Q: What is the target?

A: It is RidA from Bacilli, an enamine deaminase of the YjgF/YER057c/UK114 family that clears reactive enamine intermediates.

Q: Here is the target sequence: MAIYQNSIIVNRPLLLISGQTPQIEESIPDLIEDQLDIVIAKIDAILTENNAEISNIAKMNIYITDREYLYAVRSKLSNYLKDTKPAMTLVVVSSLIDPLFKVEMDAAVSL

The starting design is this 86-residue minibinder: GLDLAKVSDAELKARLKKFIFSKDFKAQYSRSELEALNPKTVIEDITIERAPAKKGFVQAFVPYRDPDGKERVAVIRVPVSELEKY

A model of the two together, with the target as the first chain:
């Protein structure tokens, strides 16, 4: 089952979430799964701070550095998003700003 | 009771460390997140995320090294009611 839909009309205010990195303080974990958990938890905290729900996520952009991470990304996002299907861009990039980052995500949220 | 508006991050970290090594934590564990955490695990400095307190939880990022020597970070959400016990 696809975890995205092709388009979403938003006619409410937008919360734009900057790219969330997989780093907490000085820690960047080795495993993609831990990096995904951090990025998702940071996005979830921003939703909570703004009284928004997962169902309000309209767009996500996901940047990974290796196609080997595709399964982990899809699995973690499917578990987090449940029935929510945002518009989505998922791409493999040559690097992120720190070479230890395996994943980064940003989002747009319809308030 | 635990008043999140007044409790310091240092106190929350201390309670979280006690909780992580408690039987309550082991009874509440889901499969995937926390297998490598045990009483012998050296936990580095915990980072507290208080935003989920609006929903009755404290979120924590728990850096540690697993038995294979990999750098790990566990992301845990702990009900405030559980932290009140410690």
């Amino acid at each position: 089952m696809a975890i995205y839909q092709n388009s979403i009309i938003v006619n409410r205010p937008l919360l734009l979430i900057s790219g969330q990195t997989p780093q907490i303080e000085e820690s960047i974990p080795d495993l993609i799964e831990d990096q995904l958990d951090i990025v998702i938890a940071k996005i979830d905290a921003i939703l909570t701070e703004n009284n928004a729900e997962i169902s309000n996520i309209a767009k996500m952009n996901i940047y990974i550095t290796d196609r080997e991470y595709l399964y982990a990304v899809r699995s973690k996002l499917s578990n987090y998003l449940k029935d929510t299907k945002p518009a989505m861009t998922l791409v493999v990039v040559s690097s992120l700003i720190d070479p230890l980052f395996k994943v980064e995500m940003d989002a747009a949220v319809s308030l | 009771g635990l008043d999140l508006a007044k409790v310091s991050d240092a106190e929350l970290k201390a309670r979280l460390k006690k909780f992580i090594f408690s039987k309550d934590f082991k009874a509440q564990y889901s499969r995937s997140e926390l297998e490598a955490l045990n009483p012998k695990t050296v936990i580095e400095d915990i980072t507290i995320e208080r935003a989920p307190a609006k929903k009755g939880f404290v979120q924590a990022f728990v850096p540690y090294r697993d038995p294979d020597g990999k750098e790990r970070v566990a992301v845990i959400r702990v009900p405030v009611s559980e932290l009140e016990k410690y």

Where do they meet?

A: The site spans a helical face of the target, from D34 to E49, and the flanking loops, which include I24 to L31 and N51 to E53. Three binder strands and a loop cover it. Binder F61, V73 and V75 lie around target I38, while binder R72 and R77 form salt bridges with target D34 and D44. All structures and outcomes here are predictions, with no measurements behind them.

Q: What does the substitution R72→V do?

A: Binder R72, on the third strand, rests against target L31 and D34 and pairs with the latter's charge. The predicted effect is strongly negative. No reliable pose emerges, plausibly because valine has neither arginine's reach nor its charge. The starting design remains the running best.

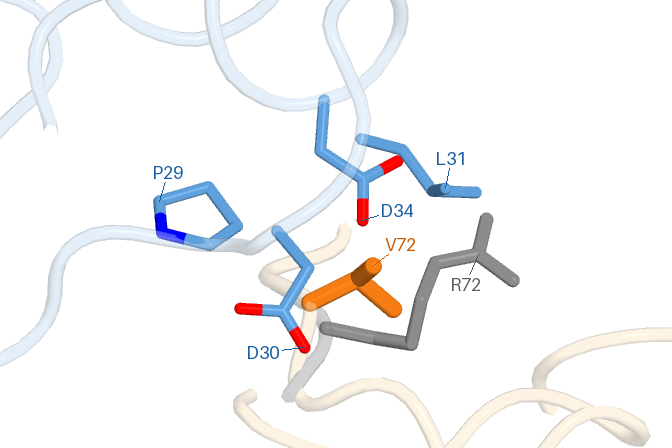
R72→V laid onto the earlier pose near target P29, D30, L31 and D34, with the old side chain gray, the new one orange and target residues blue. Each close-up shows one of several predicted models, with close polar atoms joined by dashes; some don't hold up in repeat predictions, and the text doesn't count them.

Q: What about V73→I, next door?

A: Binder V73 touches target P29 and I38, and its backbone hydrogen-bonds to D34. The variant is about level by the score and is not kept. Isoleucine preserves those contacts and reaches target S27, while binder T47 loses target E25. The extra carbon seems to fit without a net benefit.

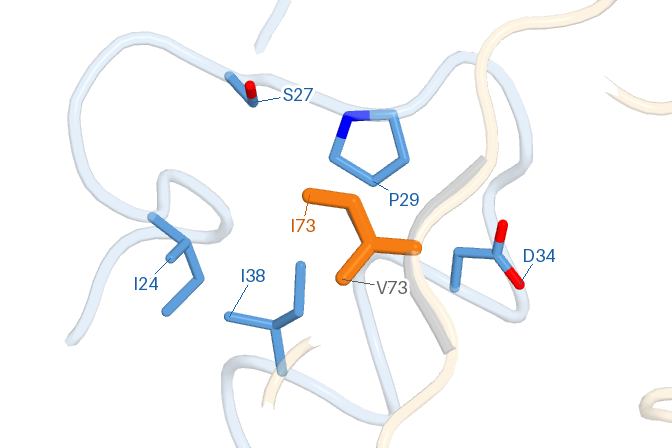
V73→I beside target I24, S27, P29, D34 and I38.

Q: How does R72→K fare?

A: Lysine replaces the arginine that meets target L31 and D34, and is predicted to diminish binding sharply. The binder cannot be placed with confidence. Positive charge alone appears insufficient, perhaps because arginine's flat guanidinium group offers packing and hydrogen-bond geometry that an amine lacks.

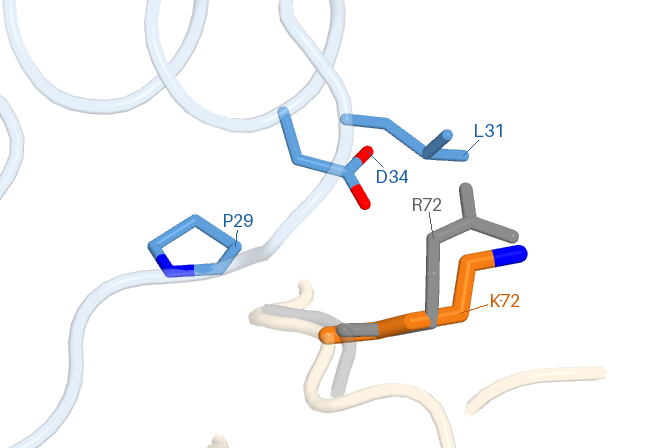
R72→K near target P29, L31 and D34.

Q: And R72→T?

A: This trades the salt bridge partner of target D34 for a small hydroxyl-bearing residue. The variant is far less likely to bind, by the model. It has no dependable pose, and threonine is probably too short to stand in for arginine.

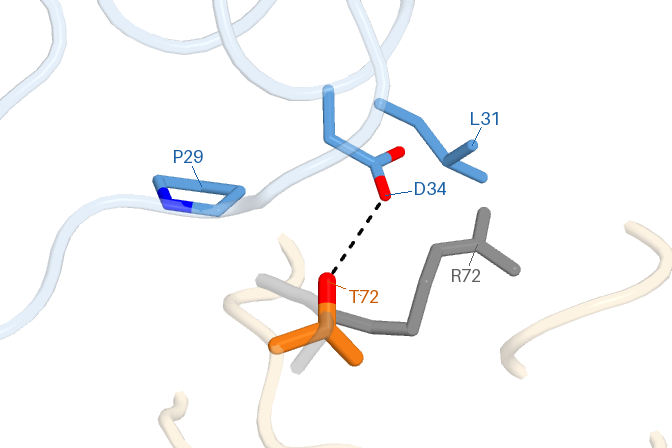
R72→T with target P29, L31 and D34.

Q: What happens with R72→Y?

A: An aromatic ring takes over from the arginine lying against target L31 and D34. The result is far inferior by the score. Tyrosine still touches L31 but loses D34, suggesting that bulk cannot replace the salt bridge. Binder Q59 gains a hydrogen bond to the backbone of target A41, but binder T47, K54 and K70 each give up a contact.

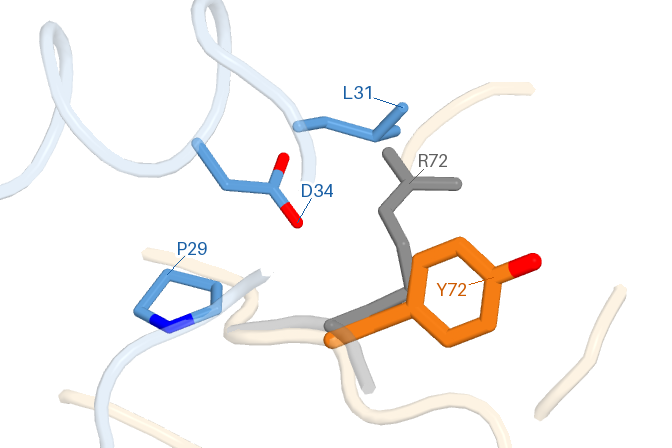
R72→Y alongside target P29, L31 and D34.

Q: What does R72→Q give?

A: Glutamine puts a neutral amide where arginine pairs with target D34. The predicted effect is heavily negative. No trustworthy pose is available to inspect, but hydrogen-bonding ability without arginine's length and charge seems inadequate.

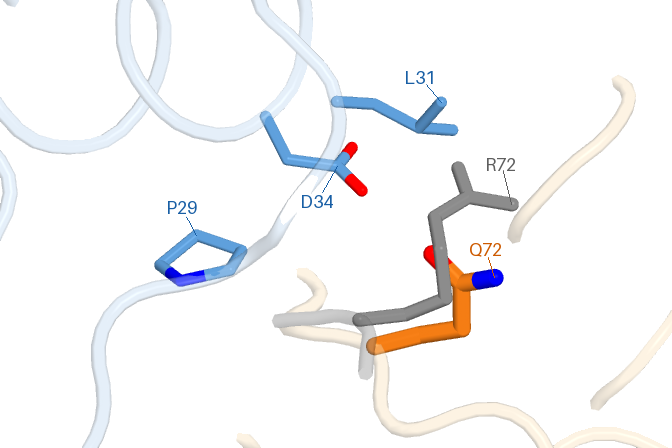
R72→Q next to target P29, L31 and D34.

Q: And R72→N?

A: A shorter amide replaces the arginine contacting target L31 and D34. This is predicted to diminish binding greatly. The binder's placement is uncertain, and missing reach and charge are again likely causes. The running best is still the starting design.

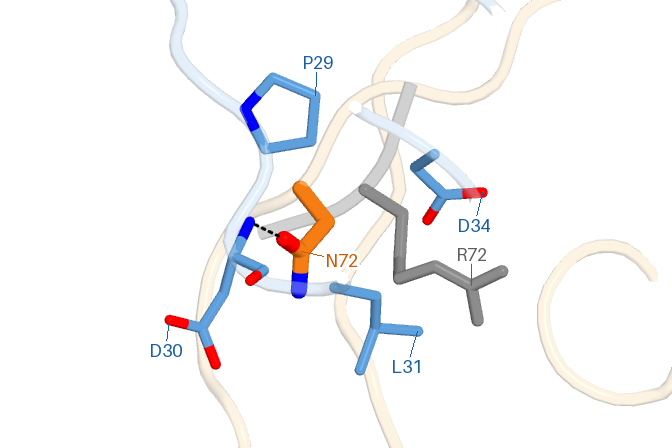
R72→N near target P29, D30, L31 and D34.

Q: What about P52→G?

A: Binder P52 sits in a loop and only grazes target T48. The predicted effect is positive, and this variant becomes the running best. Glycine hardly touches T48 either. However, binder Q59 now rests on target A41 and hydrogen-bonds to its backbone, while binder K54 lets go of T48. Removing proline's rigid ring may let the loop settle differently.

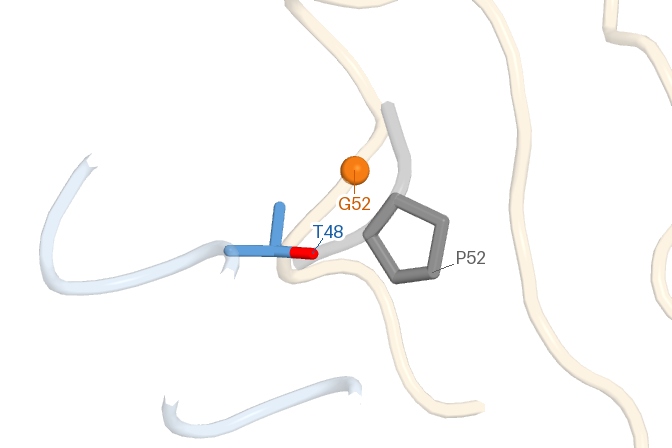
P52→G beside target T48.

Q: With G52 in place, what does E33→K do?

A: Binder E33, in a loop, lies near the like charge of target D37 and forms a salt bridge with target K76. Predicted binding is essentially unchanged, so E33 stays. Lysine merely brushes D37, and relief from repulsion may be offset by the lost bridge.

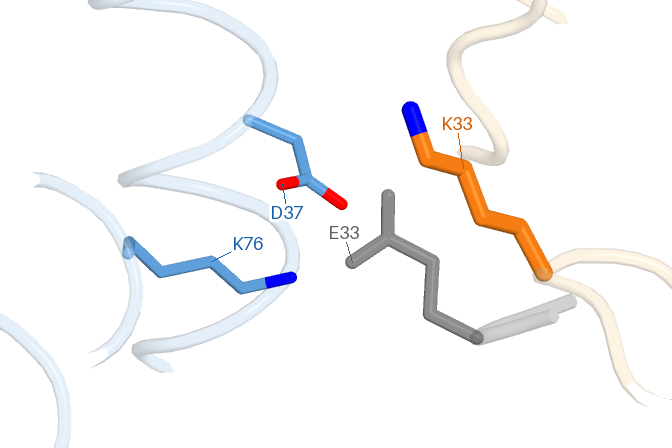
E33→K with target D37 and K76.

Q: How about K55→S?

A: In the running best, binder loop residue K55 leans on target T48. The variant is about as likely to bind, by the model, and is set aside. Serine makes no lasting contact with the target, which suggests that the lysine's packing contributes little.

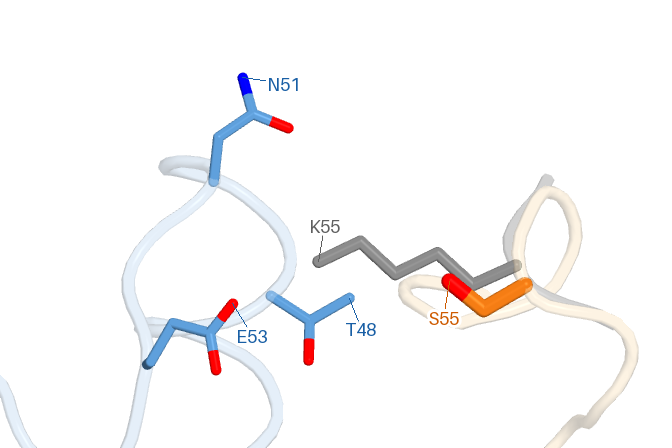
K55→S near target T48, N51 and E53.

Q: And K55→R?

A: The same lysine on target T48 gives way to another long, positive side chain. The predicted effect is neutral, and K55 stays. Arginine keeps the T48 contact and forms a salt bridge with target E53. At the edge of the site, competition from water may leave such a pair worth little.

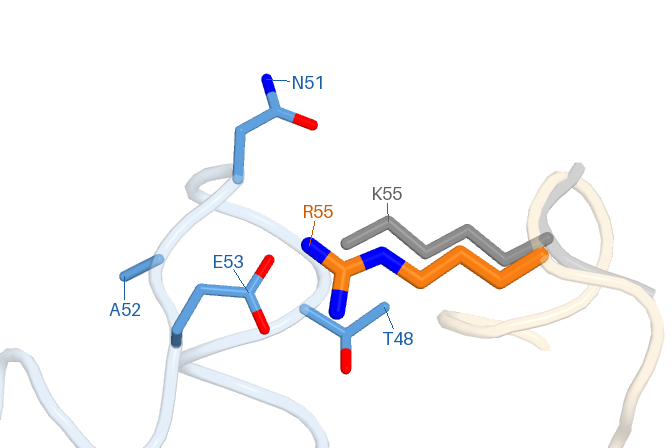
R55 from K55→R near target T48, N51, A52 and E53.

Q: What does F61→Y change?

A: Binder F61, on the second strand, nestles against target I24, I38 and A41. The variant is comparable by the score and is not adopted. Tyrosine covers the same residues, though binder Q59 stops packing against A41. The shared ring probably does the work on this nonpolar patch.

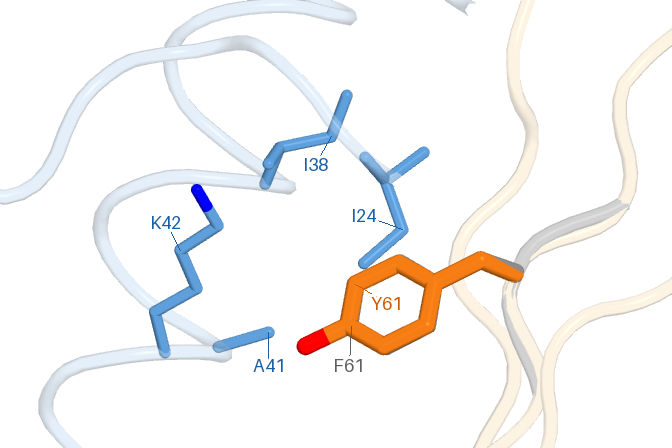
F61→Y among target I24, I38, A41 and K42.

Q: What happens with T47→V?

A: Binder T47, on the first strand, lies against target I24 and E25. The substitution is predicted to boost binding and joins G52 in the running best. Valine touches the same pair, with a methyl replacing the hydroxyl, which plausibly suits nonpolar I24. Binder K54 also regains its packing and backbone hydrogen bond at target T48 and bonds to N51, while binder Q59 leaves target A41. The benefit may therefore not be purely local.

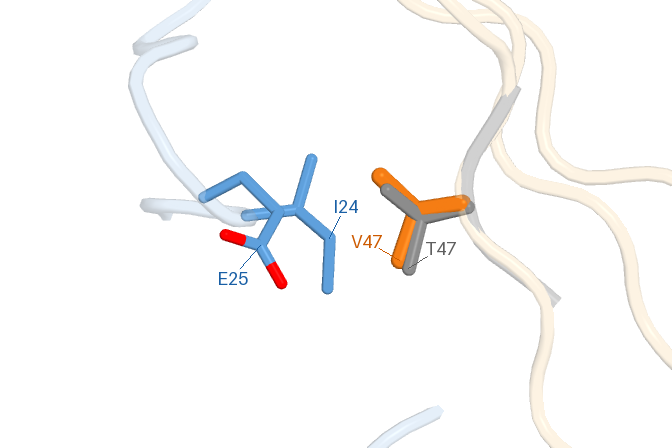
T47→V against target I24 and E25.

Q: How does A51→I compare with that design?

A: Binder A51, in the loop, sits against target A45 and T48 on the helix. This variant is much less likely to bind, by the model. Isoleucine touches both, but binder E49 loses target A45 and binder K54 loses T48, even as binder Q59 returns to target A41. The larger, branched side chain may push its neighbours off the helix. A51 stays.

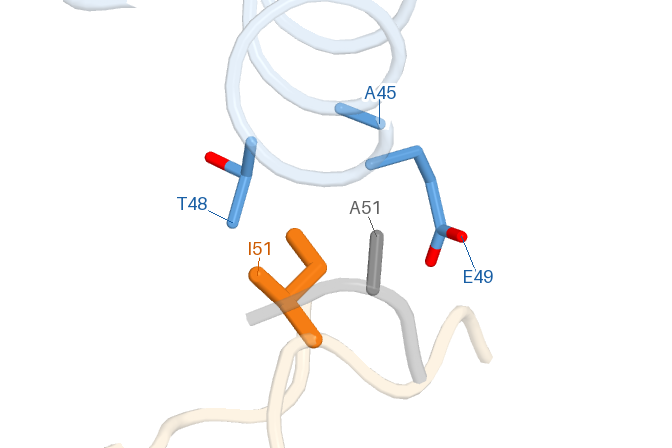
A51→I beside target A45, T48 and E49.

Q: What about K70→R?

A: Binder K70, on the third strand, contacts target D30 and L31. Predicted binding barely moves, and the running best stands. Arginine makes the same contacts with no new salt bridge, so either long side chain seems to serve.

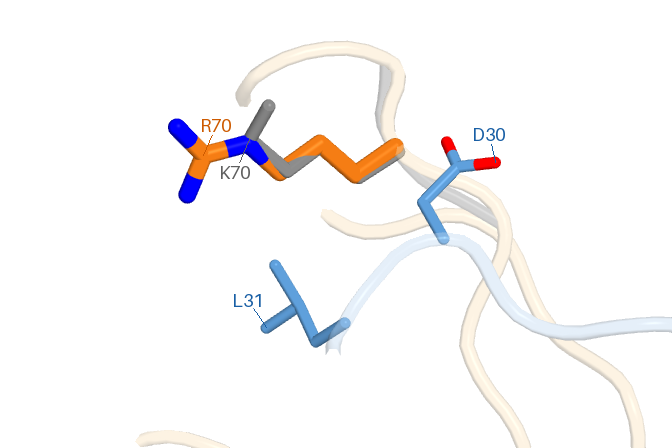
K70→R alongside target D30 and L31.

Q: And the binder's E49→Q?

A: This first-strand glutamate rests on target A45. The variant is roughly even by the score and is not carried forward. Glutamine keeps that contact, suggesting that the charge matters little here.

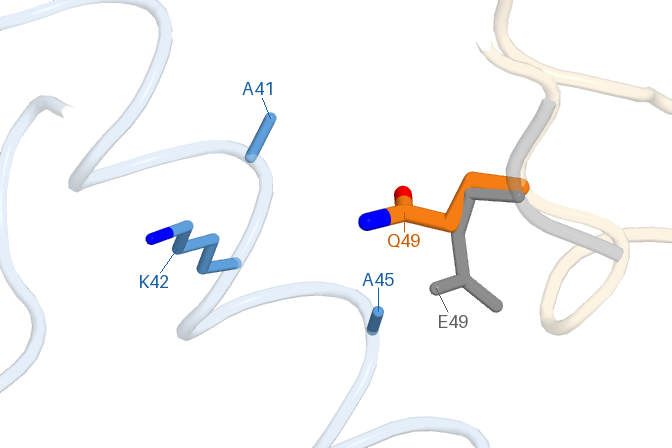
Binder E49→Q near target A41, K42 and A45.

Q: What does V47→M do?

A: Binder V47 meets target I24 and E25. The predicted effect is negative, so valine stays. Methionine also reaches target S27, and the pose shifts. Binder K13 forms a salt bridge with target E25, the backbone of binder I48 hydrogen-bonds to E25, and binder K55 bonds to the backbone of target E49. Meanwhile, binder E49 and K54 lose target A45 and T48, respectively. The longer side chain apparently gains contacts at the expense of the overall fit.

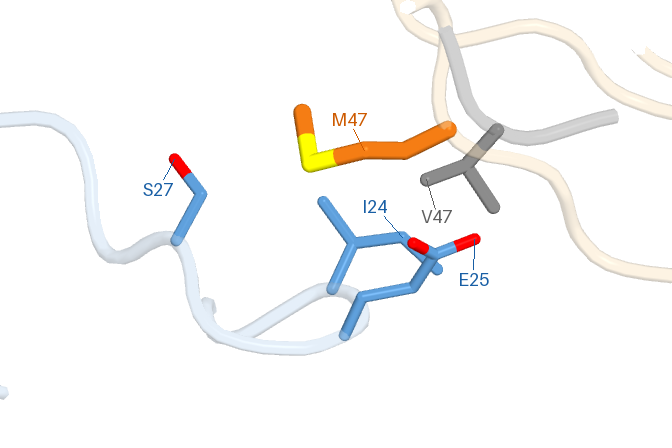
V47→M with target I24, E25 and S27.

Q: Which design is best overall?

A: The one carrying P52→G and T47→V. It is superior to the start by the score, and its interface is predicted with confidence. Its sequence is: GLDLAKVSDAELKARLKKFIFSKDFKAQYSRSELEALNPKTVIEDIVIERAGAKKGFVQAFVPYRDPDGKERVAVIRVPVSELEKY

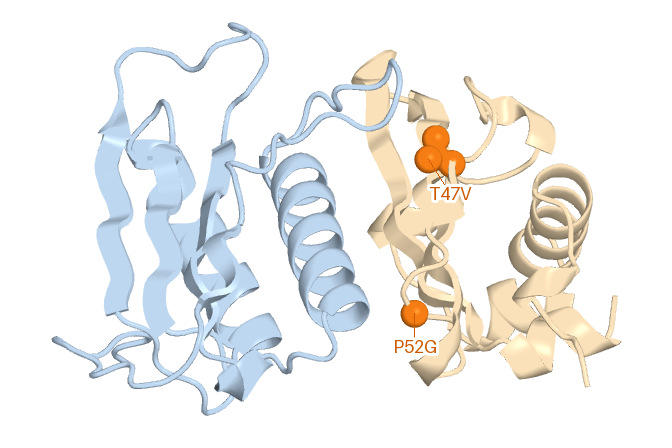
The final complex, with the target pale blue, the binder pale orange and the substitutions T47→V and P52→G as orange spheres.

Q: So what does this target want from a binder?

A: Above all, the predictions favor arginine at binder position 72, against target L31 and D34. Every replacement tried, even lysine, is far inferior by the score. They also favor a compact nonpolar valine at 47, a small alanine at 51 and glycine over proline at 52.

In the modelled core, an aromatic ring at binder position 61 and branched nonpolar residues at 73 and 75 surround target I38. The backbone of binder E71 and V73 hydrogen-bonds to target D30 and D34, binder R77 pairs with target D44, and binder K54 holds target T48 and N51, although no variant tests these interactions directly.

The predictions argue against replacing R72, or enlarging 51 to isoleucine or 47 to methionine. They are indifferent to the substitutions tried at binder positions 33, 49, 55 and 70, and appear to reward a close fit more than added contacts.